Engineer: The target is a bacterial cold-shock protein, with this sequence: MKKLLLIISVLLLTQSALAAKQEYSCDDGKRYCKEMRSCEEAKFYLNQCGVGRLDRDKDGVPCESICR

The starting binder is an antibody Fv: VH: QVQLPESGPRLVKPSETLSLTCSVSGESVNNRYAWWTWIRQHPGKGLEWIGNIFHTGTTLYSPSLKTRLTISIDTSKNQFYLRLNSATAADTAVYYCARKAGIYLGGIYVTLVIDVWGQGTTVTVSS VL: DIVMTQSPLSLPVTPGEPASISCRSSQSLVDSDGDSRLDWYLQKPGQSPQLLIYLASIRFSGVPDRFSGSGSGTYFTLKISRVEAEDVGVYYCMQDLNRLLTFGQGTKVEIK

Folding the sequences together gives this model.
Amino acid sequence: MKKLLLIISVLLLTQSALAAKQEYSCDDGKRYCKEMRSCEEAKFYLNQCGVGRLDRDKDGVPCESICR
Amino acid sequence: QVQLPESGPRLVKPSETLSLTCSVSGESVNNRYAWWTWIRQHPGKGLEWIGNIFHTGTTLYSPSLKTRLTISIDTSKNQFYLRLNSATAADTAVYYCARKAGIYLGGIYVTLVIDVWGQGTTVTVSS
Amino acid sequence: DIVMTQSPLSLPVTPGEPASISCRSSQSLVDSDGDSRLDWYLQKPGQSPQLLIYLASIRFSGVPDRFSGSGSGTYFTLKISRVEAEDVGVYYCMQDLNRLLTFGQGTKVEIK
Repeated sequence: MKKLLLIISVLLLTQSALAAKQEYSCDDGKRYCKEMRSCEEAKFYLNQCGVGRLDRDKDGVPCESICR
Repeated sequence: QVQLPESGPRLVKPSETLSLTCSVSGESVNNRYAWWTWIRQHPGKGLEWIGNIFHTGTTLYSPSLKTRLTISIDTSKNQFYLRLNSATAADTAVYYCARKAGIYLGGIYVTLVIDVWGQGTTVTVSS
Repeated sequence: DIVMTQSPLSLPVTPGEPASISCRSSQSLVDSDGDSRLDWYLQKPGQSPQLLIYLASIRFSGVPDRFSGSGSGTYFTLKISRVEAEDVGVYYCMQDLNRLLTFGQGTKVEIK
């Protein structure tokens, strides 16, 4: 039971990551919080695309006004 | 204490692929606050940026090299790589790997800079 | 591509005297935060490049205060108030406005 729930959780996280990757692209030149339409988008650019300026205080949460 | 030695063949024949390895020590390449960078310097000329790679595999390539260029990363080996296809004499250069990392002042992000450079390795493209 | 043009390309200097190097960009380097995305590097003979100045005017850690950077937009200057023998080498400006980096041609500073 516990191992099956863990496997299902990992599969769900993997599908969510793939969907987010397909919806957003690192090639569009977005670099600033004002260009982000959602917290999910800001997280994609920070975590996948390496746009470190989105996390100015280095706490892992980009664009605080959007991701509160 | 972060070191970035470059390695690979020093002689490459025209039309073949130029391949280099950067072996990172003192830090993990799995670093969300840094980019791993290739830069080259032609004989008697200046520096030319080649490209960057993030630990997720996301790349940025110089537009002039993009069609021949592949940069890749292996976090388990703590290495990143340069492949430049269809080499010509114009690719003869000293190749550097480097780290482009965040500067934080008082815990606040300021910018990204190239703050650590490898020693450089000379690659000659000649028949 | 943002083209970076340095002047002069060769700069013979006498130790103890000032030196000045200019860098011009083909377009403004001011980002949306109002910072000019221009860095200066020095490559001493036989060495790898090292960072001197970032964001046009901020000295990197450990860089002597005889080095100063100024300028904004499209025109930038690196100054050495009193050149020392260890300051010889090739100086490069570099832009990072769009994450597609470009360098100037370099200015070779040497003792005359």

Where does it sit?

Analyst: The site combines helical residues, including L46 to C49, G52 and R53, with loop residues such as C26, R31, Y32, G50 and D55 to K58. The heavy chain covers the stretch from N47 to K58, while the light chain meets R31, Y32, C49 and R53. Antibody residues carry H: or L: and are numbered sequentially along each chain; residues without a prefix are the target's. Every structure and outcome here is a prediction, with no binding measurements behind it.

Engineer: With the starting design as the running best, what does H:Y109S do?

Analyst: The modelled interaction gets much weaker. In CDR-H3, H:Y109 lies against G52, R53 and R56 and makes a main-chain hydrogen bond with R56. With serine, the antibody has no reliable placement. Serine keeps the backbone groups, so the likely loss is the ring's broad packing surface, which may also hold that bond in position.

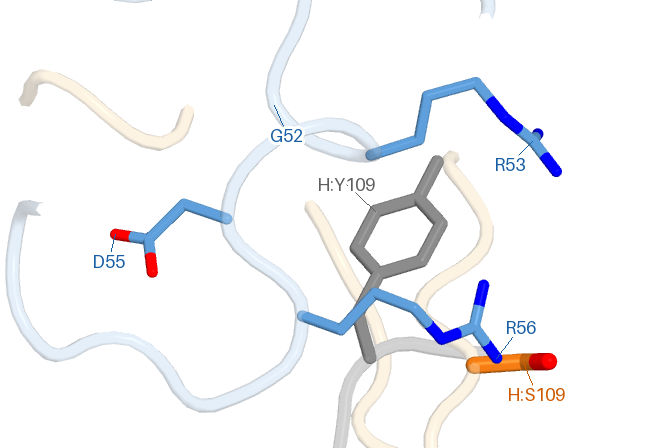
H:Y109S overlaid on the earlier pose near G52, R53, D55 and R56, with the old side chain gray, the new one orange and target residues blue. Throughout, dashed lines are the polar contacts of just the one model drawn; a bond that most other predictions lack is treated as absent in the text.

Engineer: What about H:Y104I+H:Y109W+L:S32V+L:N98Q?

Analyst: The modelled interface deteriorates. Beforehand, H:Y104 rests on K58, L:S32 rests on Y32, and L:N98 grazes R31. The variant's pose is too uncertain to show what replaces these contacts. Tryptophan may fit the H:Y109 site poorly, but any of the mutations could be responsible.

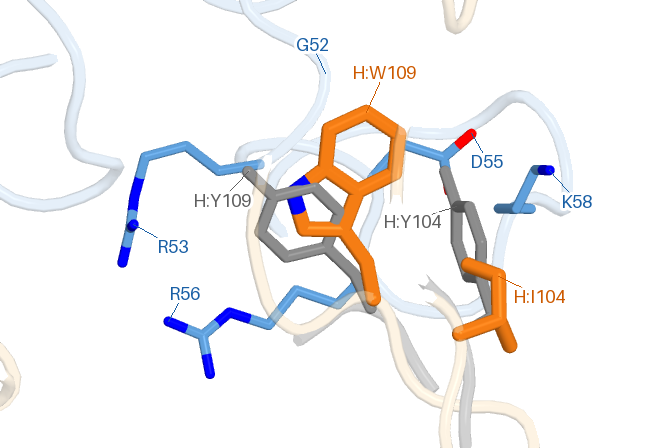
H:Y109W and H:Y104I with G52, R53, D55, R56 and K58.

Engineer: And H:Y33N+H:I108S+L:N98D+L:R99F?

Analyst: The modelled interaction becomes far weaker, with no dependable pose. In the running best, H:Y33 lies on K58 and H:I108 on D57, while L:R99 leans on R31 and hydrogen-bonds to the C49 backbone. Phenylalanine cannot make that bond, and both heavy-chain replacements offer less packing surface, so several losses may add up.

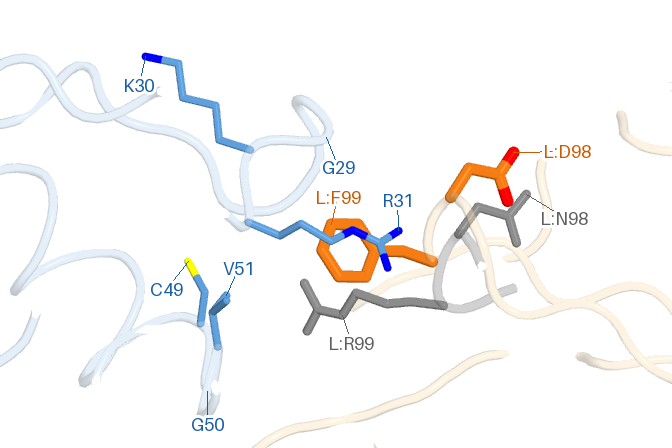
L:R99F and L:N98D with R31, C49, G50 and V51.

Engineer: How does H:R32K+H:F54Y+H:Y109I+L:D33E fare?

Analyst: The modelled interface deteriorates sharply. The original residues supply a hydrogen bond from H:R32 to N47, packing of H:F54 across Q48, C49 and G50, and a salt bridge from L:D33 to R53. No trustworthy pose remains. Most of these swaps are conservative, yet they alter reach or polarity, and the H:Y109 ring is removed alongside them.

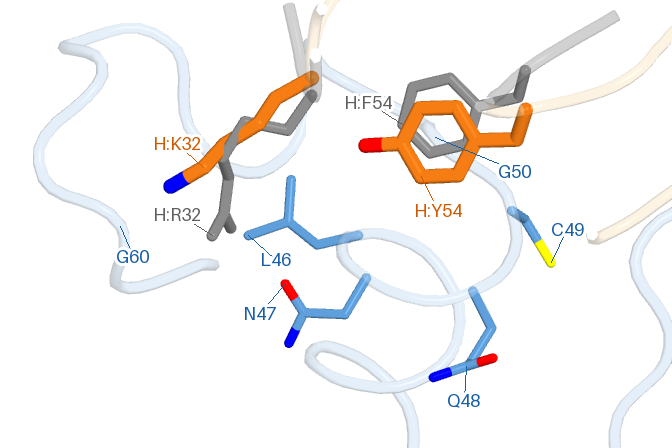
H:F54Y and H:R32K with N47, Q48, C49 and G50.

Engineer: What happens with H:G102N?

Analyst: The modelled interaction gets stronger, and this variant becomes the running best. The CDR-H3 glycine has no consistent target contact, whereas asparagine just reaches G52. So faint a touch explains little. Replacing a flexible glycine may steady the loop, but that is an inference.

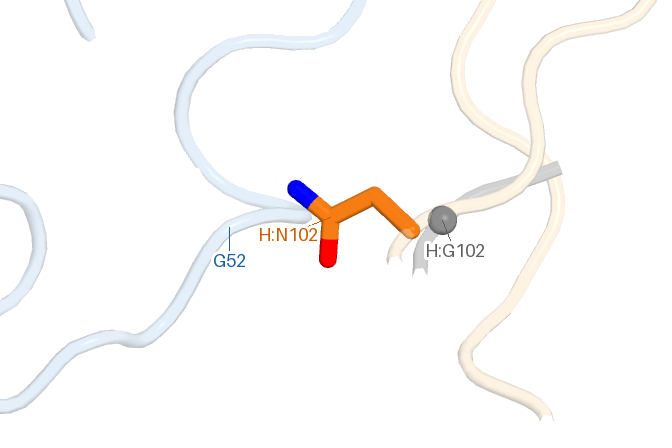
H:G102N beside G52.

Engineer: On that background, what does H:F54H give?

Analyst: A much weaker modelled interaction. Phenylalanine in CDR-H2 spreads over Q48, C49 and G50; histidine keeps only Q48, adding a hydrogen bond to its backbone. Elsewhere, H:W35 gains a bond to the C49 backbone, and L:D31 packs and hydrogen-bonds with Y32. These additions evidently fail to compensate, suggesting that the patch favors broad nonpolar cover.

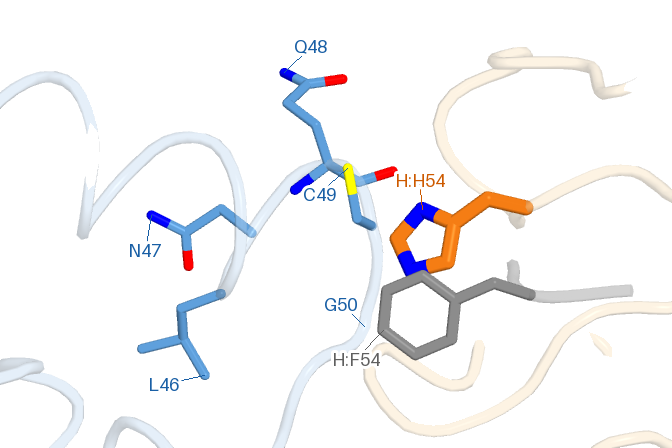
H:F54H with Q48, C49 and G50.

Engineer: Next is H:N102T+H:Y109D+L:D31V+L:R99K.

Analyst: The modelled interface deteriorates badly, and the pose is unresolved. In the running best, L:D31 forms a salt bridge with R53, which valine cannot keep. Aspartate at H:109 might seem suited to R53 and R56, but it gives up the ring. The effects of changing H:N102, by G52, and L:R99, by R31, cannot be separated from these.

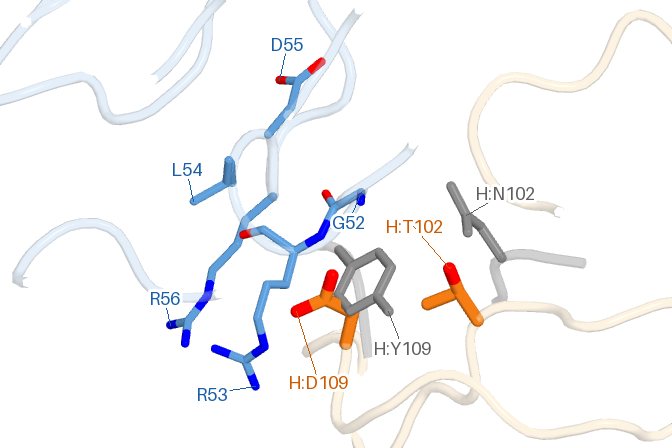
H:Y109D and H:N102T with G52, R53, D55 and R56.

Engineer: What about H:T56L alone?

Analyst: The modelled interaction gets weaker. Threonine in CDR-H2 both touches Q48 and hydrogen-bonds to its backbone. Leucine keeps the packing but has no hydroxyl. Although L:R99 regains its bond to the C49 backbone, the result suggests that a small polar side chain suits H:56 better.

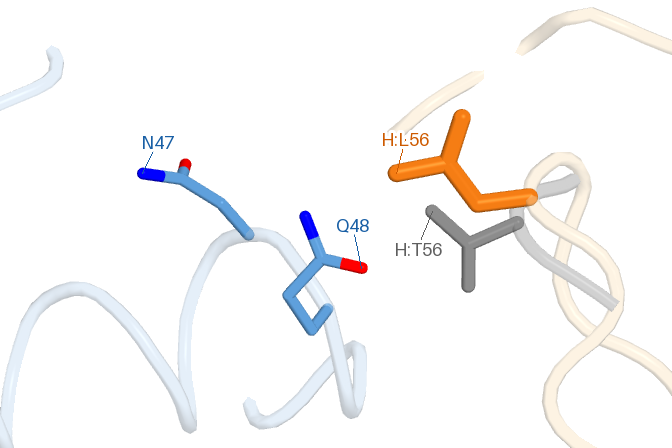
H:T56L with N47 and Q48.

Engineer: And H:Y33N+L:S32D+L:L97Y+L:R99F?

Analyst: The modelled interface deteriorates. L:D32 keeps the packing on Y32 and adds a backbone hydrogen bond with it, plus a salt bridge to K34. L:F99 still lies on R31, without arginine's like charge. However, H:N33 only brushes K58, and L:Y97 loses the backbone bond that leucine makes to R31. Those losses plausibly outweigh the gains.

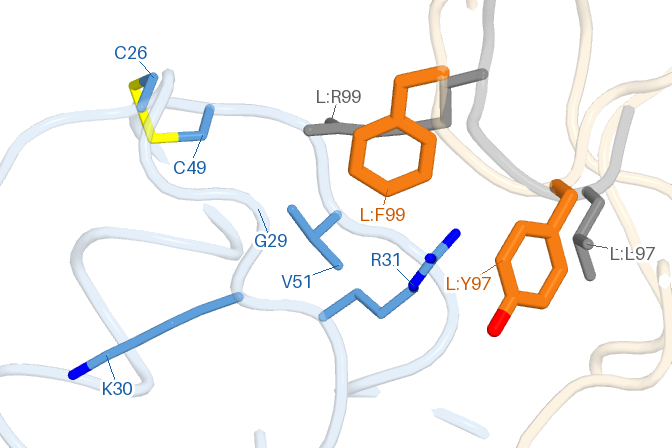
L:R99F and L:L97Y with C26, R31, C49 and V51.

Engineer: What comes of H:Y33K+H:Y104E+H:Y109H+L:L97F?

Analyst: The modelled interaction gets far weaker, leaving no credible pose. The tyrosines flanking K58 both become charged, the one over G52, R53 and R56 shrinks, and the residue bonded to R31 grows. Glutamate could pair with K58, but lysine could repel it, and much aromatic surface disappears at once.

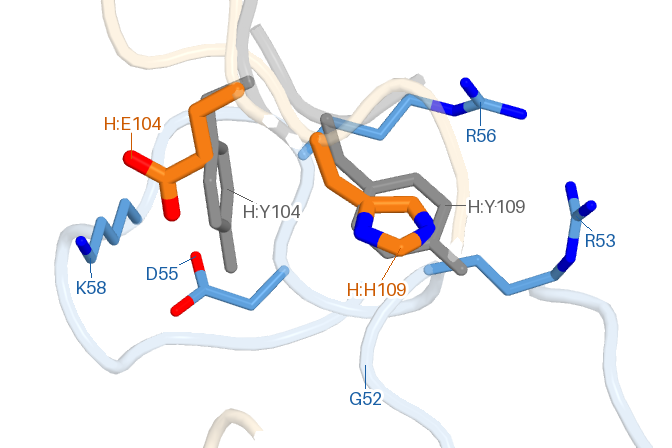
H:Y109H and H:Y104E overlaid on the earlier pose, with G52, R53, R56 and K58.

Engineer: How about H:T58V+H:T111G?

Analyst: The modelled interface improves, and both mutations join the running best. H:T58 touches C26 and C49 and hydrogen-bonds to the Q48 backbone; valine retains only C26. H:111 has no lasting target contact either way. The contacts do not explain the gain, which might come from a less polar group beside C26 or from a change in CDR-H3 shape.

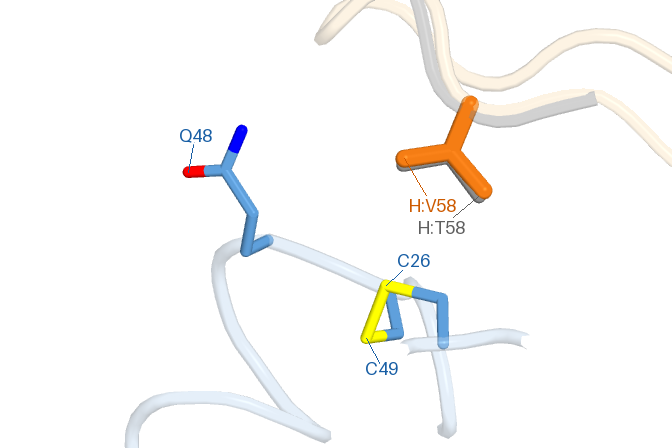
H:T58V with C26, Q48 and C49.

Engineer: What does H:V58T+H:I108Q+H:G111T+L:R37L do?

Analyst: The modelled interface stays about the same, so the running best stands. H:T58 recovers C49 and the Q48 bond, while H:111 remains out of contact. H:Q108 grazes R56 and D57, where isoleucine grazes only R56. L:L37 makes no contact but removes a positive charge near R53. Since reversing the previous mutations should cost something, the other changes may be offsetting it.

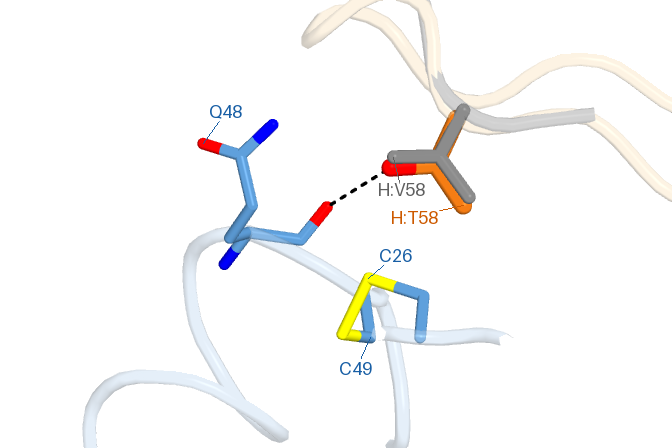
H:V58T with C26, Q48 and C49.

Engineer: Then H:F54V+H:T56K+H:G107D+L:R99P?

Analyst: The modelled interface deteriorates severely, and no pose can be trusted. The variant removes the ring over Q48 to G50 and the hydroxyl at Q48, both of which look useful from the single mutations. It also puts an acid at H:107, which skims R56 and D57, and a backbone-restricting proline in place of the arginine against R31. Each could contribute.

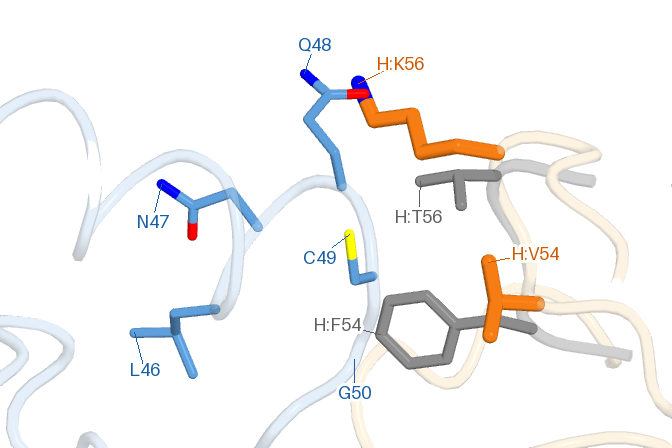
H:F54V and H:T56K with N47, Q48, C49 and G50.

Engineer: What is the result of H:G107F+L:L97V?

Analyst: The modelled interaction gets weaker. Glycine at H:107 skims R56 and D57, and phenylalanine adds only a glancing touch on K58. L:V97 preserves the backbone bond to R31. The contacts offer no clear cause, though CDR-H3 may need glycine's flexibility here.

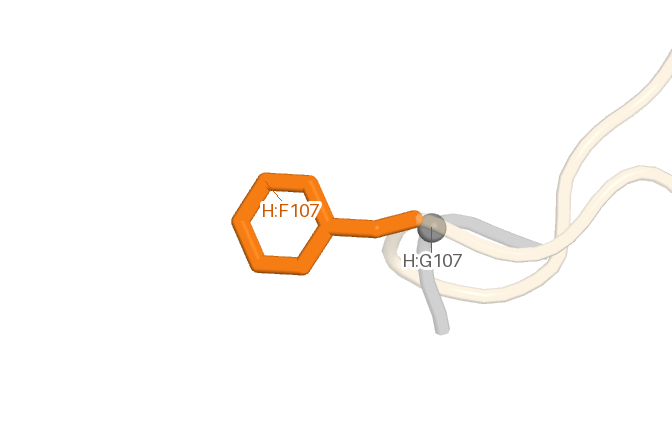
H:G107F, with no target residue near enough to be drawn.

Engineer: And H:R32D by itself?

Analyst: The modelled interaction becomes much weaker. Arginine in CDR-H1 hydrogen-bonds to N47, and with aspartate the complex has no convincing pose. The shorter acid cannot donate that bond and reverses the local charge; either could matter.

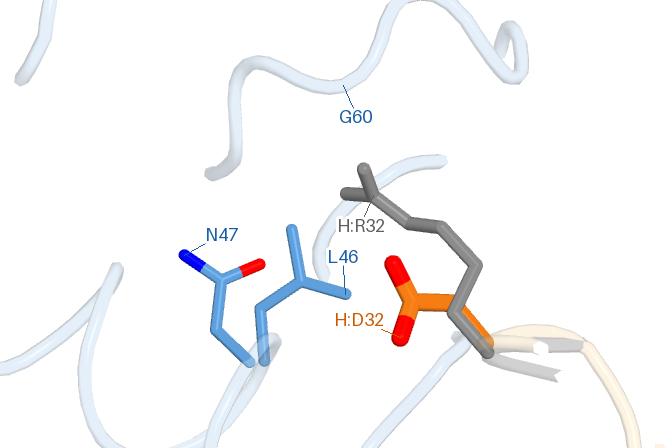
H:R32D overlaid on the earlier pose, with L46, N47 and G60.

Engineer: What about H:N102L+L:R99L?

Analyst: The modelled interface deteriorates. H:L102 packs against G52, which asparagine only brushes, and H:Y104 gains a hydrogen bond to the D55 backbone. L:L99 stays on R31 without the like charge. But H:Y109 loses its hold on G52, so leucine at H:102 may be displacing a more useful contact. The light-chain mutation could also contribute.

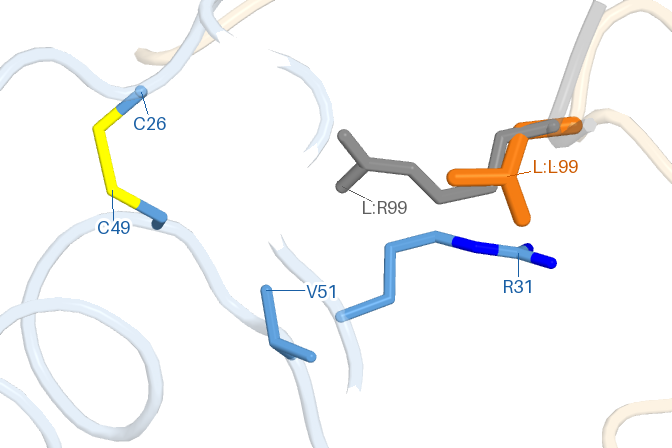
L:R99L with C26, R31, C49 and V51.

Engineer: How does H:Y33S+H:Y104S+L:D31Q+L:L97F turn out?

Analyst: Far weaker, for the modelled interaction, and without a settled pose. Serines replace both rings around K58, glutamine lacks the charge for the R53 salt bridge, and the leucine bonded to R31 becomes bulkier. Losing packing and charge pairing together is a plausible cause, with no single culprit identifiable.

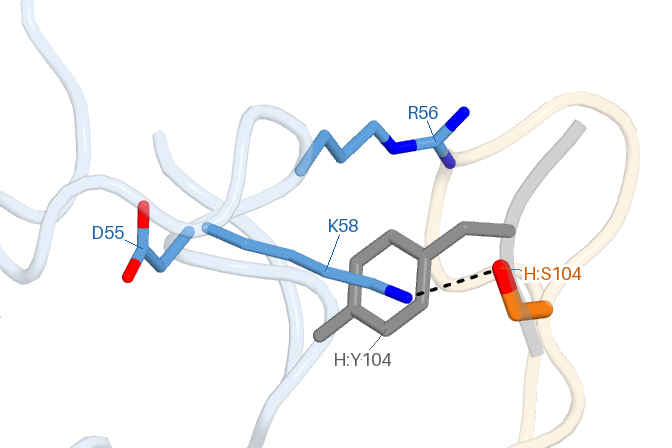
H:Y104S with D55, R56 and K58.

Engineer: And H:I108S+H:L112D+L:S32M+L:R37L?

Analyst: The modelled interface improves, making this the running best. In CDR-L1, L:M32 extends serine's contact with Y32 to include E35, and L:L37 removes the positive charge near R53. H:108 still only grazes R56, and H:112 stays out of contact. Elsewhere, H:Y104 picks up D57 and a bond to the D55 backbone, L:D31 hydrogen-bonds to Y32, and the charge of L:R99 no longer crowds R31. Wider packing and less repulsion probably help, but the credit belongs to the set.

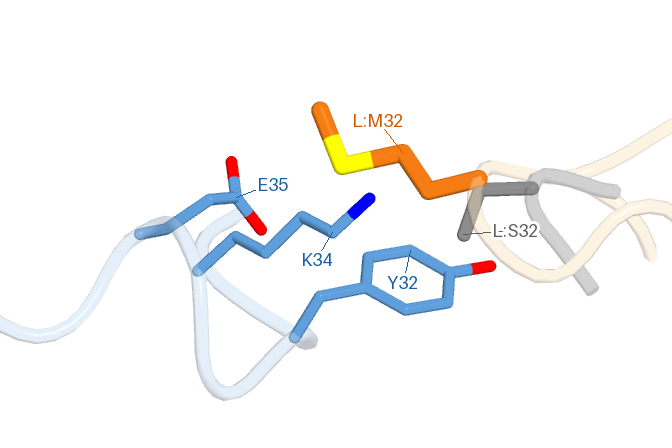
L:S32M with Y32, K34 and E35.

Engineer: Which design is best overall?

Analyst: That last variant, which carries H:T58V+H:G102N+H:I108S+H:T111G+H:L112D+L:S32M+L:R37L. Its modelled interaction is much stronger than the starting design's, and its interface is predicted with confidence.

Its sequence is: VH: QVQLPESGPRLVKPSETLSLTCSVSGESVNNRYAWWTWIRQHPGKGLEWIGNIFHTGVTLYSPSLKTRLTISIDTSKNQFYLRLNSATAADTAVYYCARKANIYLGGSYVGDVIDVWGQGTTVTVSS VL: DIVMTQSPLSLPVTPGEPASISCRSSQSLVDMDGDSLLDWYLQKPGQSPQLLIYLASIRFSGVPDRFSGSGSGTYFTLKISRVEAEDVGVYYCMQDLNRLLTFGQGTKVEIK

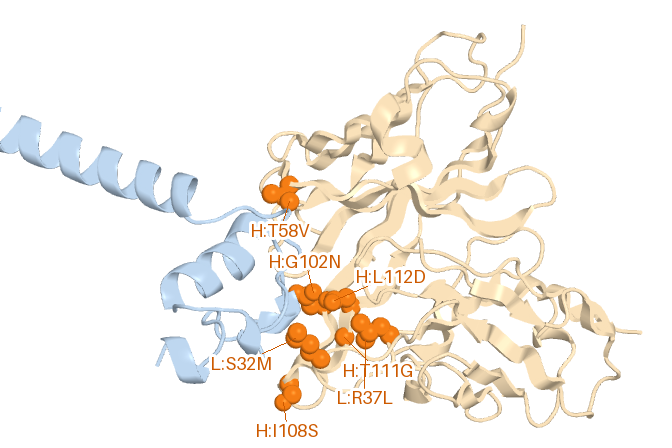
The whole final complex, with the target pale blue, the binder pale orange and side chains that differ from the start as orange spheres.

Engineer: So what does this target want from a binder?

Analyst: The predictions favor aromatic cover with well-placed polar groups. The clearest cases are tyrosine at H:109 over G52, R53 and R56, phenylalanine at H:54 over Q48 to G50, and the hydroxyl of H:T56 at the Q48 backbone. Arginine at H:32 is strongly favored over aspartate, although its N47 bond is not evident in the final model. Asparagine is favored over glycine at H:102.

The case for H:Y33 and H:Y104 around K58, the acids L:D31 and L:D33 facing R53, and L:L97 and L:R99 at R31 rests on combined mutations, so it is less certain. The same goes for valine at H:58, methionine at L:32 and an uncharged L:37. H:W35, on C49 and G50, is never varied.

The predictions argue against shrinking the central rings, trading their packing for a hydrogen bond, placing an acid at H:32, or replacing the H:56 hydroxyl with nonpolar bulk.